Biochemist: The target is a TonB C-terminal domain-containing protein from the Bacteroidota/Chlorobiota group.

Target sequence: MNKMKYLLVIISLLFTVQLSAQQKVLLDQVEDIERMAAQEFKVAMSEPEGSLYLFGQENNIEGIYTFKISIGEKNKVTSVFVIERKGGDIPMQNKVKDAIKDFKFDSFKVPKGKHYNIKYSFQF

Starting nanobody: QVKLQESGGGLVQPGESLTLSCAVSVRLDNLLILGWYRQAPGKQREMVASIYVNGITFYLDSVKGRFTVSRDNTKNTVKLQMNSLKPEDTAIYYCNARGYPGRSREDYWGQGTQVTVSS

Co-folded model of the target and the binder:
């Protein structure tokens, strides 16, 4: 590749890297955190490519699971508490809890040392 | 101190469109959230549309698909495109902004602009 093509490729790669590492917004109010998290969960539950949709299909998950979800630093779920289950069974519930516990948020971060509790219902 | 000034309100017929504009006295990327609230007579003020600094938007369910919030960083303006207006959309519309955590964090409000959709 000549020097101009290398320059264009480098600029494109830098632009792509910035988009992939898009800066997360810092949120410190539970209402904003719940809104952003709910949108990420909704996308993850969406067919045909959502990660939780695919998880549900691969594991034959059925039922509606309502959790209290704690979100902490590094954009991680720190705990999942079952509020209610309609349908499904306990083995399915345990698989769903584990999948949510491993969920990582892309659009926001929370202050260091803080935890925020949100509620969400997952319908498989 | 952030100052907000709305414009573009008025009287329209059902099914018509309006564009509200909000002039913001600071660069928009200095603000975490920008958006629009409305208050109809006898009702509580409600969020209509919001846009976060990362571009993510949220809408009141009753306006989804009809209203679009956007921002223009070069003009320091926030807009609300309102299509297919209904009498139920009649309200005073307020521009709103909120700053980042860890800075002087205040909600900033414009004075409002009246939108009336005749019945």
């Amino acid at each position: 590749m000549n020097k101009m093509k290398y320059l264009l490729v480098i600029i494109s790669l830098l632009f792509t890297v910035q988009l992939s590492a898009q800066q997360k917004v810092l949120l410190d109010q539970v209402e904003d955190i719940e809104r952003m998290a709910a949108q990420e969960f909704k996308v993850a539950m969406s067919e045909p490519e959502g990660s939780l949709y695919l998880f549900g299909q691969e594991n034959n998950i059925e039922g509606i699971y309502t959790f209290k979800i704690s979100i902490g630093e590094k954009n991680k779920v720190t705990s999942v508490f079952v509020i209610e289950r309609k349908g499904g069974d306990i083995p399915m519930q345990n698989k769903v809890k584990d999948a949510i516990k491993d969920f990582k948020f892309d659009s926001f971060k929370v202050p260091k040392g803080k935890h925020y509790n949100i509620k969400y219902s997952f319908q498989f | 101190q952030v100052k907000l000034q709305e414009s573009g309100g008025g009287l329209v017929q059902p099914g018509e469109s309006l564009t509200l504009s909000c002039a913001v006295s600071v660069r928009l990327d200095n603000l975490l959230i920008l958006g629009w609230y409305r208050q109809a007579p006898g009702k509580q003020r409600e969020m209509v549309a919001s846009i976060y600094v990362n571009g993510i938007t949220f809408y009141l369910d009753s306006v989804k698909g009809r209203f679009t919030v956007s921002r223009d960083n070069t003009k320091n303006t926030v807009k609300l495109q309102m299509n297919s207006l209904k009498p139920e959309d009649t309200a005073i519309y307020y521009c709103n902004a909120r700053g980042y955590p860890g800075r002087s964090r205040e909600d900033y409000w414009g004075q409002g602009t009246q939108v009336t959709v005749s019945s």

Structural biologist: Every structure and binding outcome here is computed, not measured.

Biochemist: Numbering each chain sequentially, is the nanobody variant with Tyr52Arg, Pro101Asn and Arg105Tyr a gain or a loss?

Structural biologist: A large predicted loss, with no reliable pose. Tyr52 originally hydrogen-bonds to target Asp32 and Arg35, Pro101 rests on target Leu26 and Asp28, and Arg105 has no steady partner. No single mutation can be blamed.

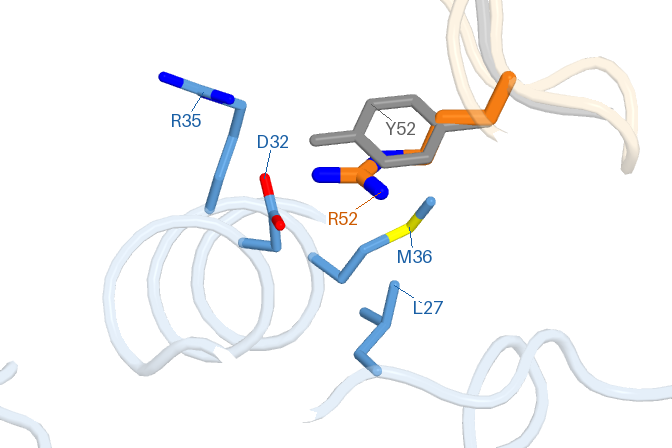
Tyr52Arg overlaid on the earlier pose, old side chain gray and new orange, with target Leu27, Asp32, Arg35 and Met36 blue. Each close-up shows one of several predicted models, with close polar atoms joined by dashes; the text counts only contacts that most of the models share.

Biochemist: Characterise the outcome of Arg105Lys.

Structural biologist: Essentially unchanged predicted binding. Neither positive side chain engages the target steadily, and the starting design remains our template.

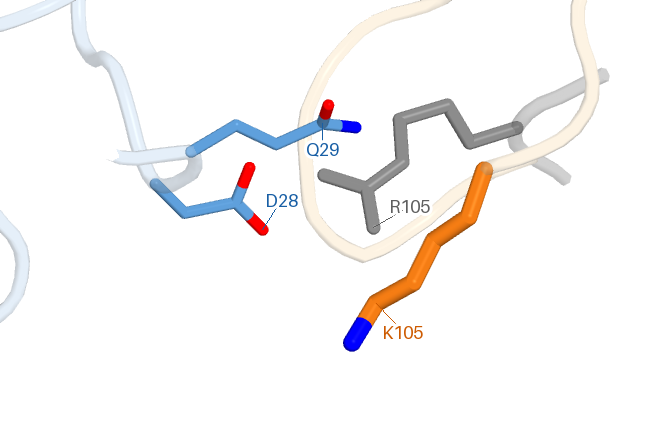
Arg105Lys, with target Asp28 and Gln29.

Biochemist: Consider Ile33Asn, Tyr52Phe and Arg98Ser. Do they raise, lower or preserve binding?

Structural biologist: They lower it sharply in the prediction, leaving the pose uncertain. Ile33 only grazes target Asp32, but Tyr52 hydrogen-bonds to it and Arg98 forms a salt bridge. Removing both hydroxyl and charge plausibly strands that carboxylate.

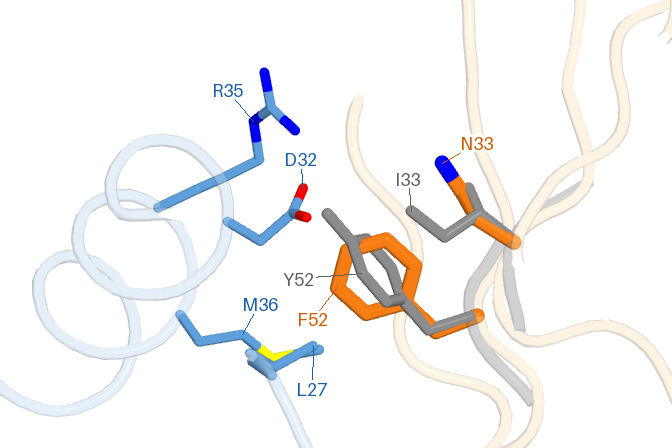
Tyr52Phe and Ile33Asn overlaid on the earlier pose, with target Leu27, Asp32, Arg35 and Met36.

Biochemist: What is the net effect of Asn54Asp?

Structural biologist: A large computed loss, without a dependable pose. Asn54 touches target Val25 and hydrogen-bonds to the backbone of target Ser107. Aspartate lacks the amide donor and brings charge beside a hydrophobic residue; either could explain it.

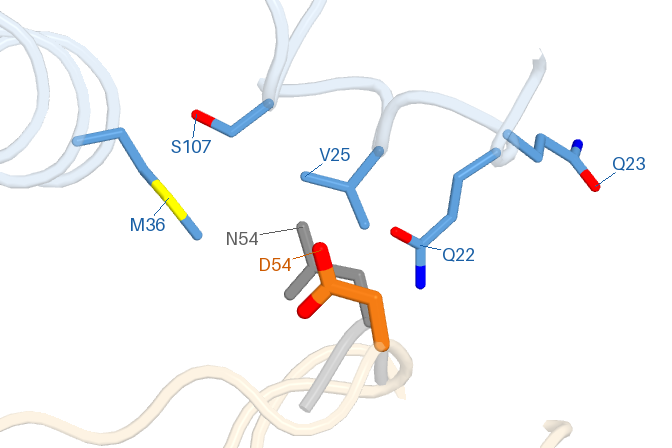
Asn54Asp overlaid on the earlier pose, with target Val25, Met36 and Ser107.

Biochemist: Does Ile56Trp leave affinity intact?

Structural biologist: Predicted affinity actually increases. Isoleucine reaches only target Met36, whereas the broad indole also covers Gln39, Glu40 and Ser107. Binder Val53 gains contact with target Val25, although Asn54 loses its hydrogen bond. The extra packing apparently outweighs that, and this becomes the template.

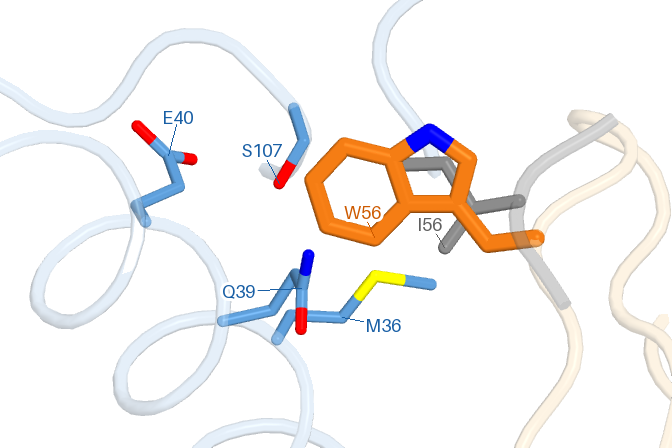
Ile56Trp, with target Met36, Gln39, Glu40 and Ser107.

Biochemist: Is Ser50Tyr a gain or a loss, in your view?

Structural biologist: A predicted loss. Serine has no steady partner, while tyrosine lies against target Arg35. The added contact doesn't explain the decline.

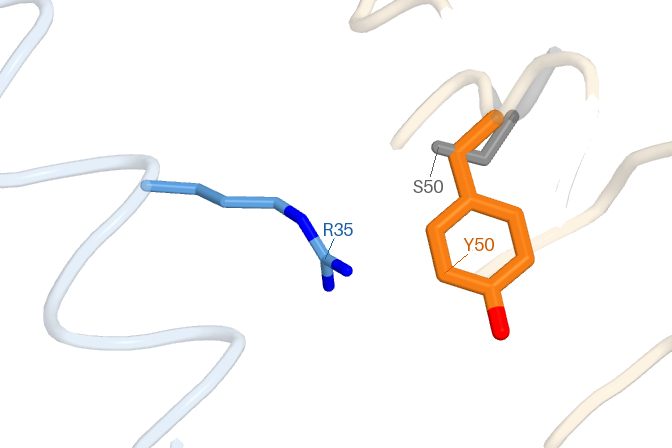
Ser50Tyr, with target Arg35.

Biochemist: Characterise Leu32Ile, Ser50Tyr and Arg105Ser together.

Structural biologist: Impaired binding, as modelled. Binder residue 32 keeps target Val25 but loses Leu27, Tyr50 again meets target Arg35, and residue 105 stays unengaged. Tyr50 may be responsible, given its effect alone.

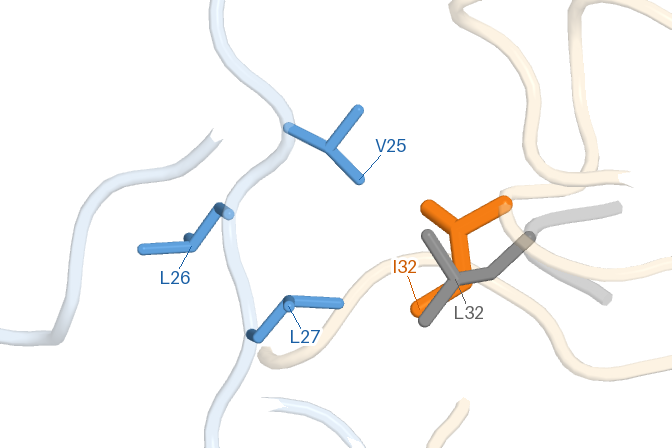
Leu32Ile, with target Val25, Leu26 and Leu27.

Biochemist: Consider Leu32Ile alone. Does it raise, lower or preserve binding?

Structural biologist: It roughly preserves predicted binding. Leucine sits against target Val25 and Leu27, while its isomer only brushes that stretch, so looser packing seems tolerable. The template keeps leucine.

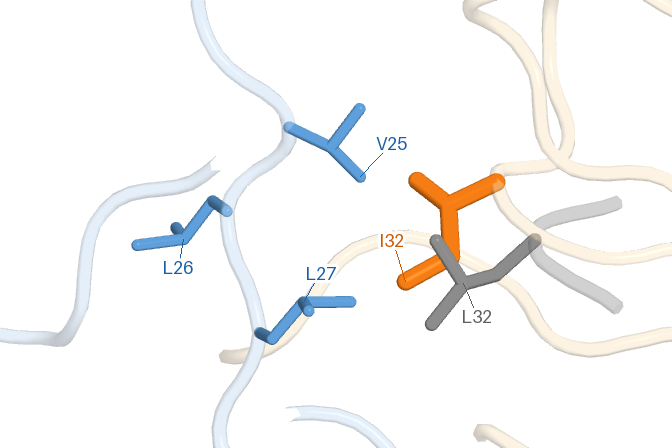
Leu32Ile alone, with target Val25, Leu26 and Leu27.

Biochemist: What is the net effect of Trp56Val, Arg98Lys and Arg105Gly?

Structural biologist: A large predicted loss, with no trustworthy pose. Valine cannot span tryptophan's patch, lysine may not reproduce arginine's salt bridge to target Asp32, and glycine may loosen the loop. Their shares are unknown.

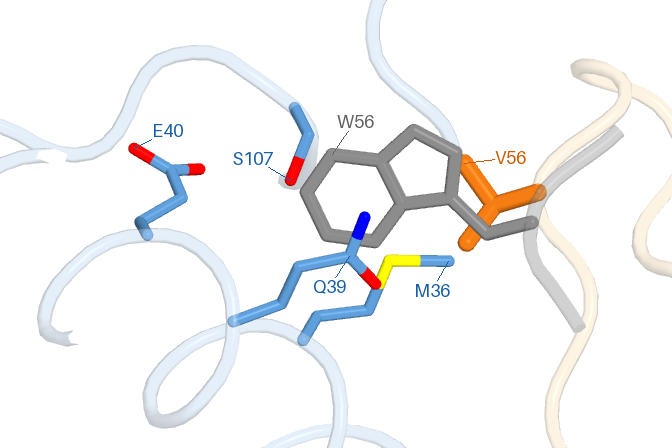
Trp56Val, with target Met36, Gln39, Glu40 and Ser107.

Biochemist: Do Phe58His and Pro101Asn leave affinity intact?

Structural biologist: No, expected affinity drops steeply, and the pose is unresolved. Phe58 lies across target Arg35, Met36 and Gln39, and Pro101 against target Leu26 and Asp28. More polar replacements may weaken either patch.

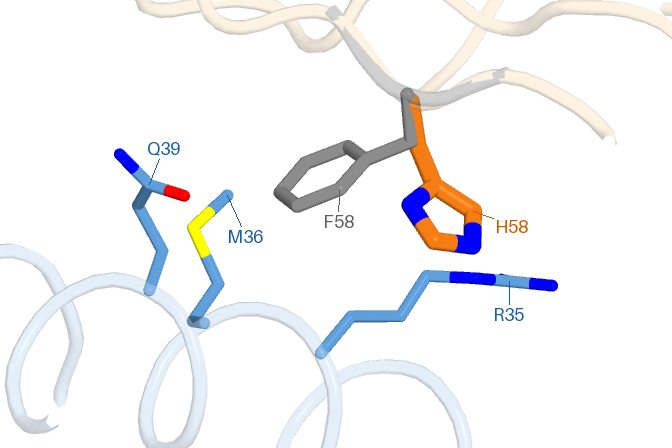
Phe58His overlaid on the earlier pose, with target Arg35, Met36 and Gln39.

Biochemist: Is combining Ile33Ala, Ser50Tyr and Tyr100Phe a gain or a loss?

Structural biologist: A predicted gain, and our new template. Ala33 gives up a glancing contact with target Asp32, Tyr50 only skims target Arg35, and residue 100 still lacks a steady partner. Elsewhere, Pro101 gains target Leu27, and Arg98 settles against target Asp32, though near the like-charged Arg35. Perhaps the small alanine makes room for the previously unfavorable tyrosine, but no variant isolates that.

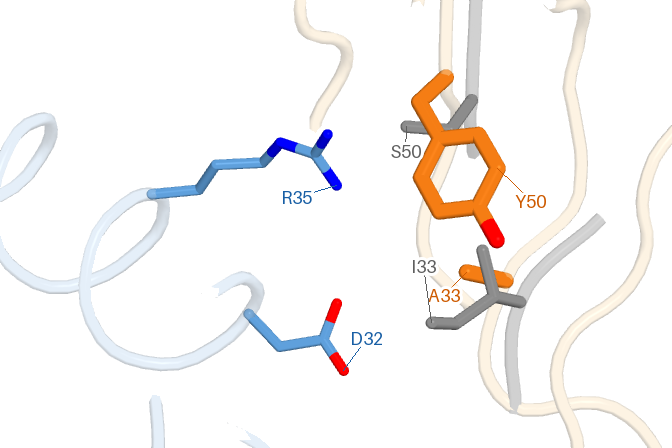
Ser50Tyr and Ile33Ala, with target Asp32 and Arg35.

Biochemist: How would you characterise Tyr52Leu?

Structural biologist: Severely impaired predicted binding, with no convincing pose. Tyrosine packs against target Asp32, Arg35 and Met36 and hydrogen-bonds to the first two. Leucine has neither ring nor hydroxyl, so hydrophobicity alone seems insufficient.

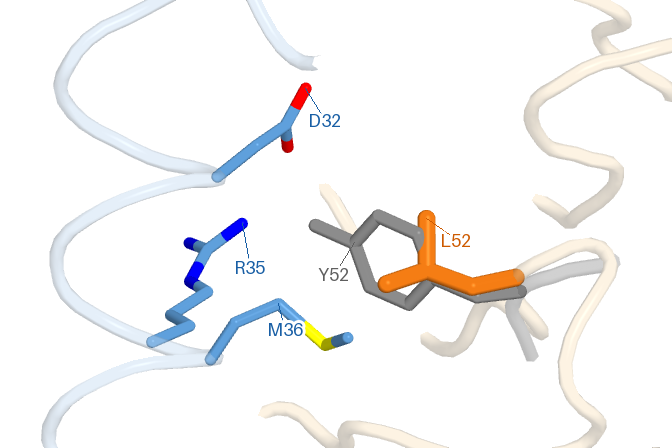
Tyr52Leu, with target Asp32, Arg35 and Met36.

Biochemist: Consider Tyr52Arg by itself. Does binding rise, fall or hold?

Structural biologist: Computed binding falls sharply, again without a reliable pose. Arginine could in principle pair with target Asp32, but target Arg35 may repel it. Like leucine, it lacks the neutral, hydroxyl-bearing ring that appears to serve both charges.

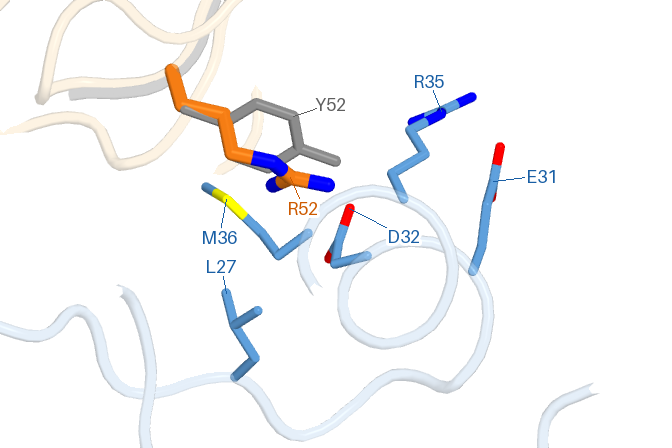
Tyr52Arg overlaid on the earlier pose, with target Glu31, Asp32, Arg35 and Met36.

Biochemist: What is the net effect of Leu32Ile and Arg105Ser on this template?

Structural biologist: A net gain in predicted binding, so both carry forward. Ile32 keeps only target Val25, but Ser105, unlike the arginine, hydrogen-bonds to target Asp28 and Gln29, including a backbone bond with Asp28. Phe100 replaces Pro101 against target Leu26 and Asp28, and Tyr52 gains target Leu27. The CDR3 loop seems to resettle. This pair also appeared in a losing variant, so its value probably depends on the surrounding residues.

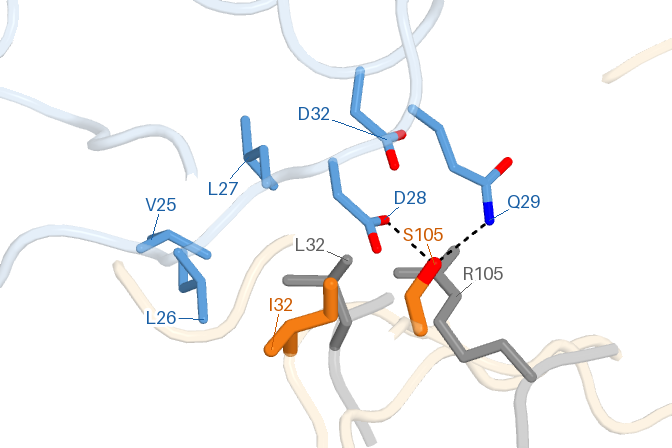
Leu32Ile and Arg105Ser, with target Val25, Leu26, Leu27, Asp28 and Gln29.

Biochemist: Do Trp56Ala and Phe58Tyr leave affinity intact?

Structural biologist: No, modelled affinity drops. Ala56 retains only target Met36, Tyr58 retains only target Arg35, and Tyr52 loses its hold on that arginine. New hydrogen bonds, from Asn54 to target Ser107 and Thr57 to target Gln39, apparently cannot replace the lost packing.

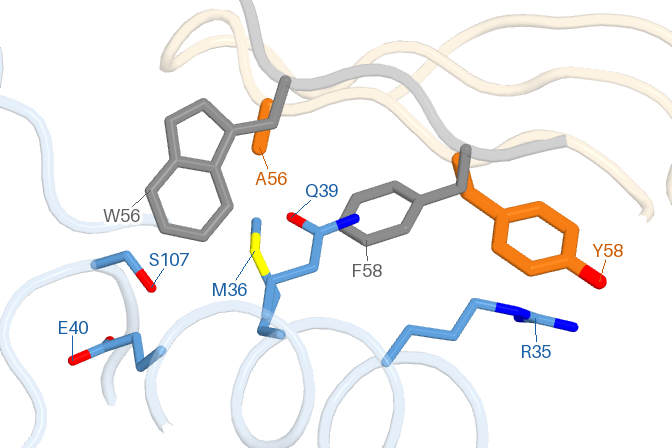
Trp56Ala and Phe58Tyr, with target Arg35, Met36, Gln39, Glu40 and Ser107.

Biochemist: Is the variant with Ile32Trp, Phe58Tyr and Phe100Gly a gain or a loss?

Structural biologist: A heavy predicted loss, with no settled pose. Tryptophan may crowd target Val25, Tyr58 adds a hydroxyl at a packing site, and glycine removes the ring covering target Leu26 and Asp28. Any could contribute.

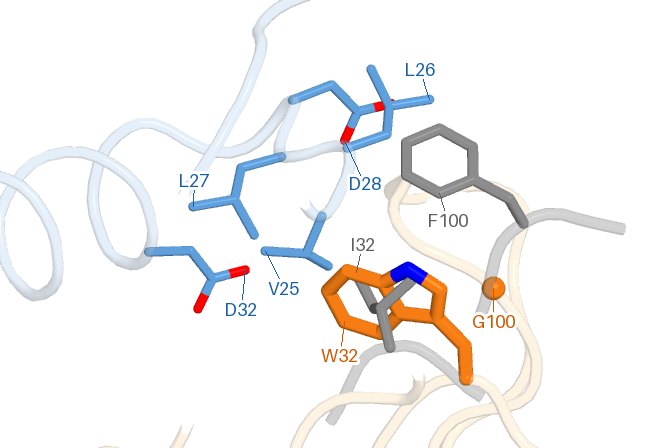
Ile32Trp and Phe100Gly, with target Val25, Leu26, Leu27 and Asp28.

Biochemist: Characterise the outcome of Asn54Glu, Phe58Tyr and Asp107Tyr.

Structural biologist: Greatly impaired predicted binding, and an uncertain pose. Binder Asp107 only grazes target Gln29, whereas Asn54 and Phe58 both pack against the target. Glutamate near target Val25 echoes Asn54Asp, suggesting negative charge is unwelcome there, though the other mutations cloud that reading.

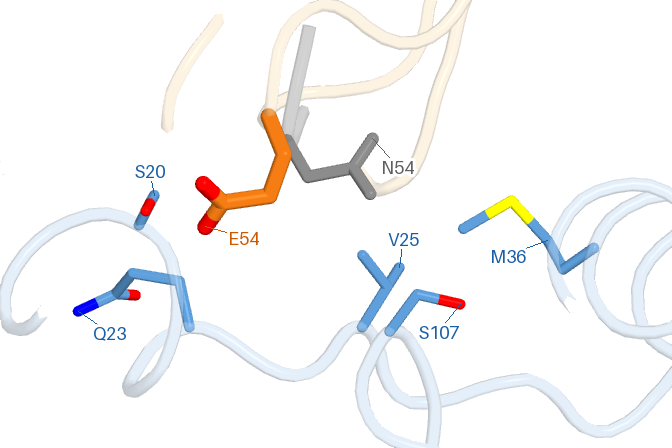
Asn54Glu overlaid on the earlier pose, with target Val25, Met36 and Ser107.

Biochemist: Consider Ser104Gly. Does it raise, lower or preserve binding?

Structural biologist: It lowers predicted binding. Ser104 merely brushes target Asp28, and glycine has no steady contact. Yet Phe100 cedes target Leu26 and Asp28 to Pro101, and Arg98 loses target Gln29. Added flexibility may undo the favorable loop arrangement.

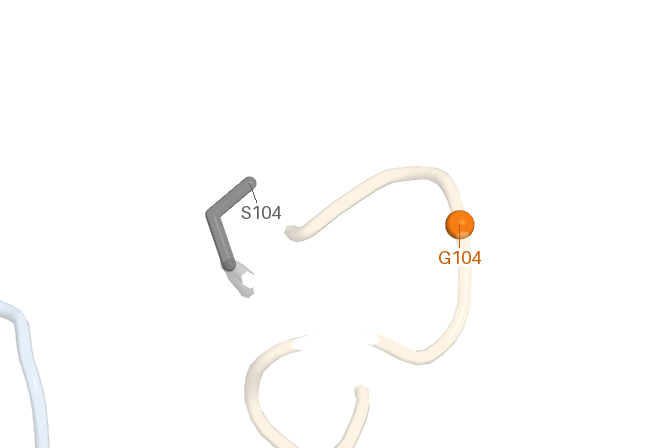
Ser104Gly, with the old binder overlaid on the new pose and no target residue close enough to draw.

Biochemist: Which design is best overall?

Structural biologist: The template carrying Leu32Ile, Ile33Ala, Ser50Tyr, Ile56Trp, Tyr100Phe and Arg105Ser. It is predicted to bind far better than the start, with a confidently modelled interface.

Final sequence: QVKLQESGGGLVQPGESLTLSCAVSVRLDNLIALGWYRQAPGKQREMVAYIYVNGWTFYLDSVKGRFTVSRDNTKNTVKLQMNSLKPEDTAIYYCNARGFPGRSSEDYWGQGTQVTVSS

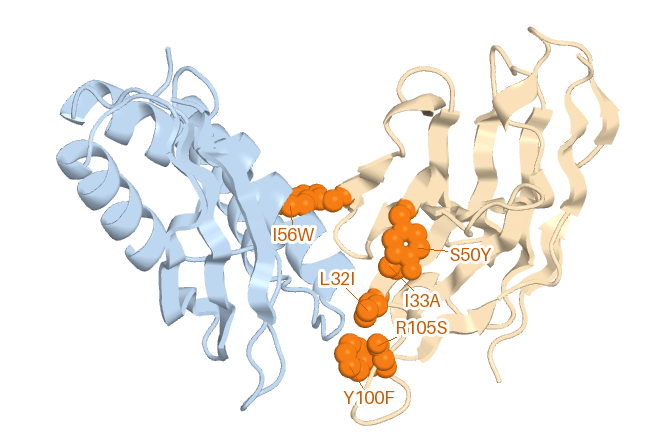
The final complex, target pale blue and binder pale orange, with side chains that differ from the start as orange spheres.

Biochemist: What does this target want from a binder?

Structural biologist: The predictions favor aromatic CDR2 residues along the target helix: Tyr52 hydrogen-bonding to target Asp32 and Arg35, with Trp56 and Phe58 covering target Met36 and Gln39. In CDR3, they favor Arg98 pairing with target Asp32, Phe100 over target Leu26 and Asp28, and a small polar Ser105 bonding to target Asp28 and Gln29. Around target Val25, they favor leucine or isoleucine at binder position 32, alongside Val53 and a neutral Asn54.

On the binder, they disfavor replacing Tyr52, an acid at 54, glycine at 104, and Tyr50 without its accompanying mutations. Shrinking Trp56 or making Phe58 more polar also looks unfavorable, though that evidence comes only from combined mutations.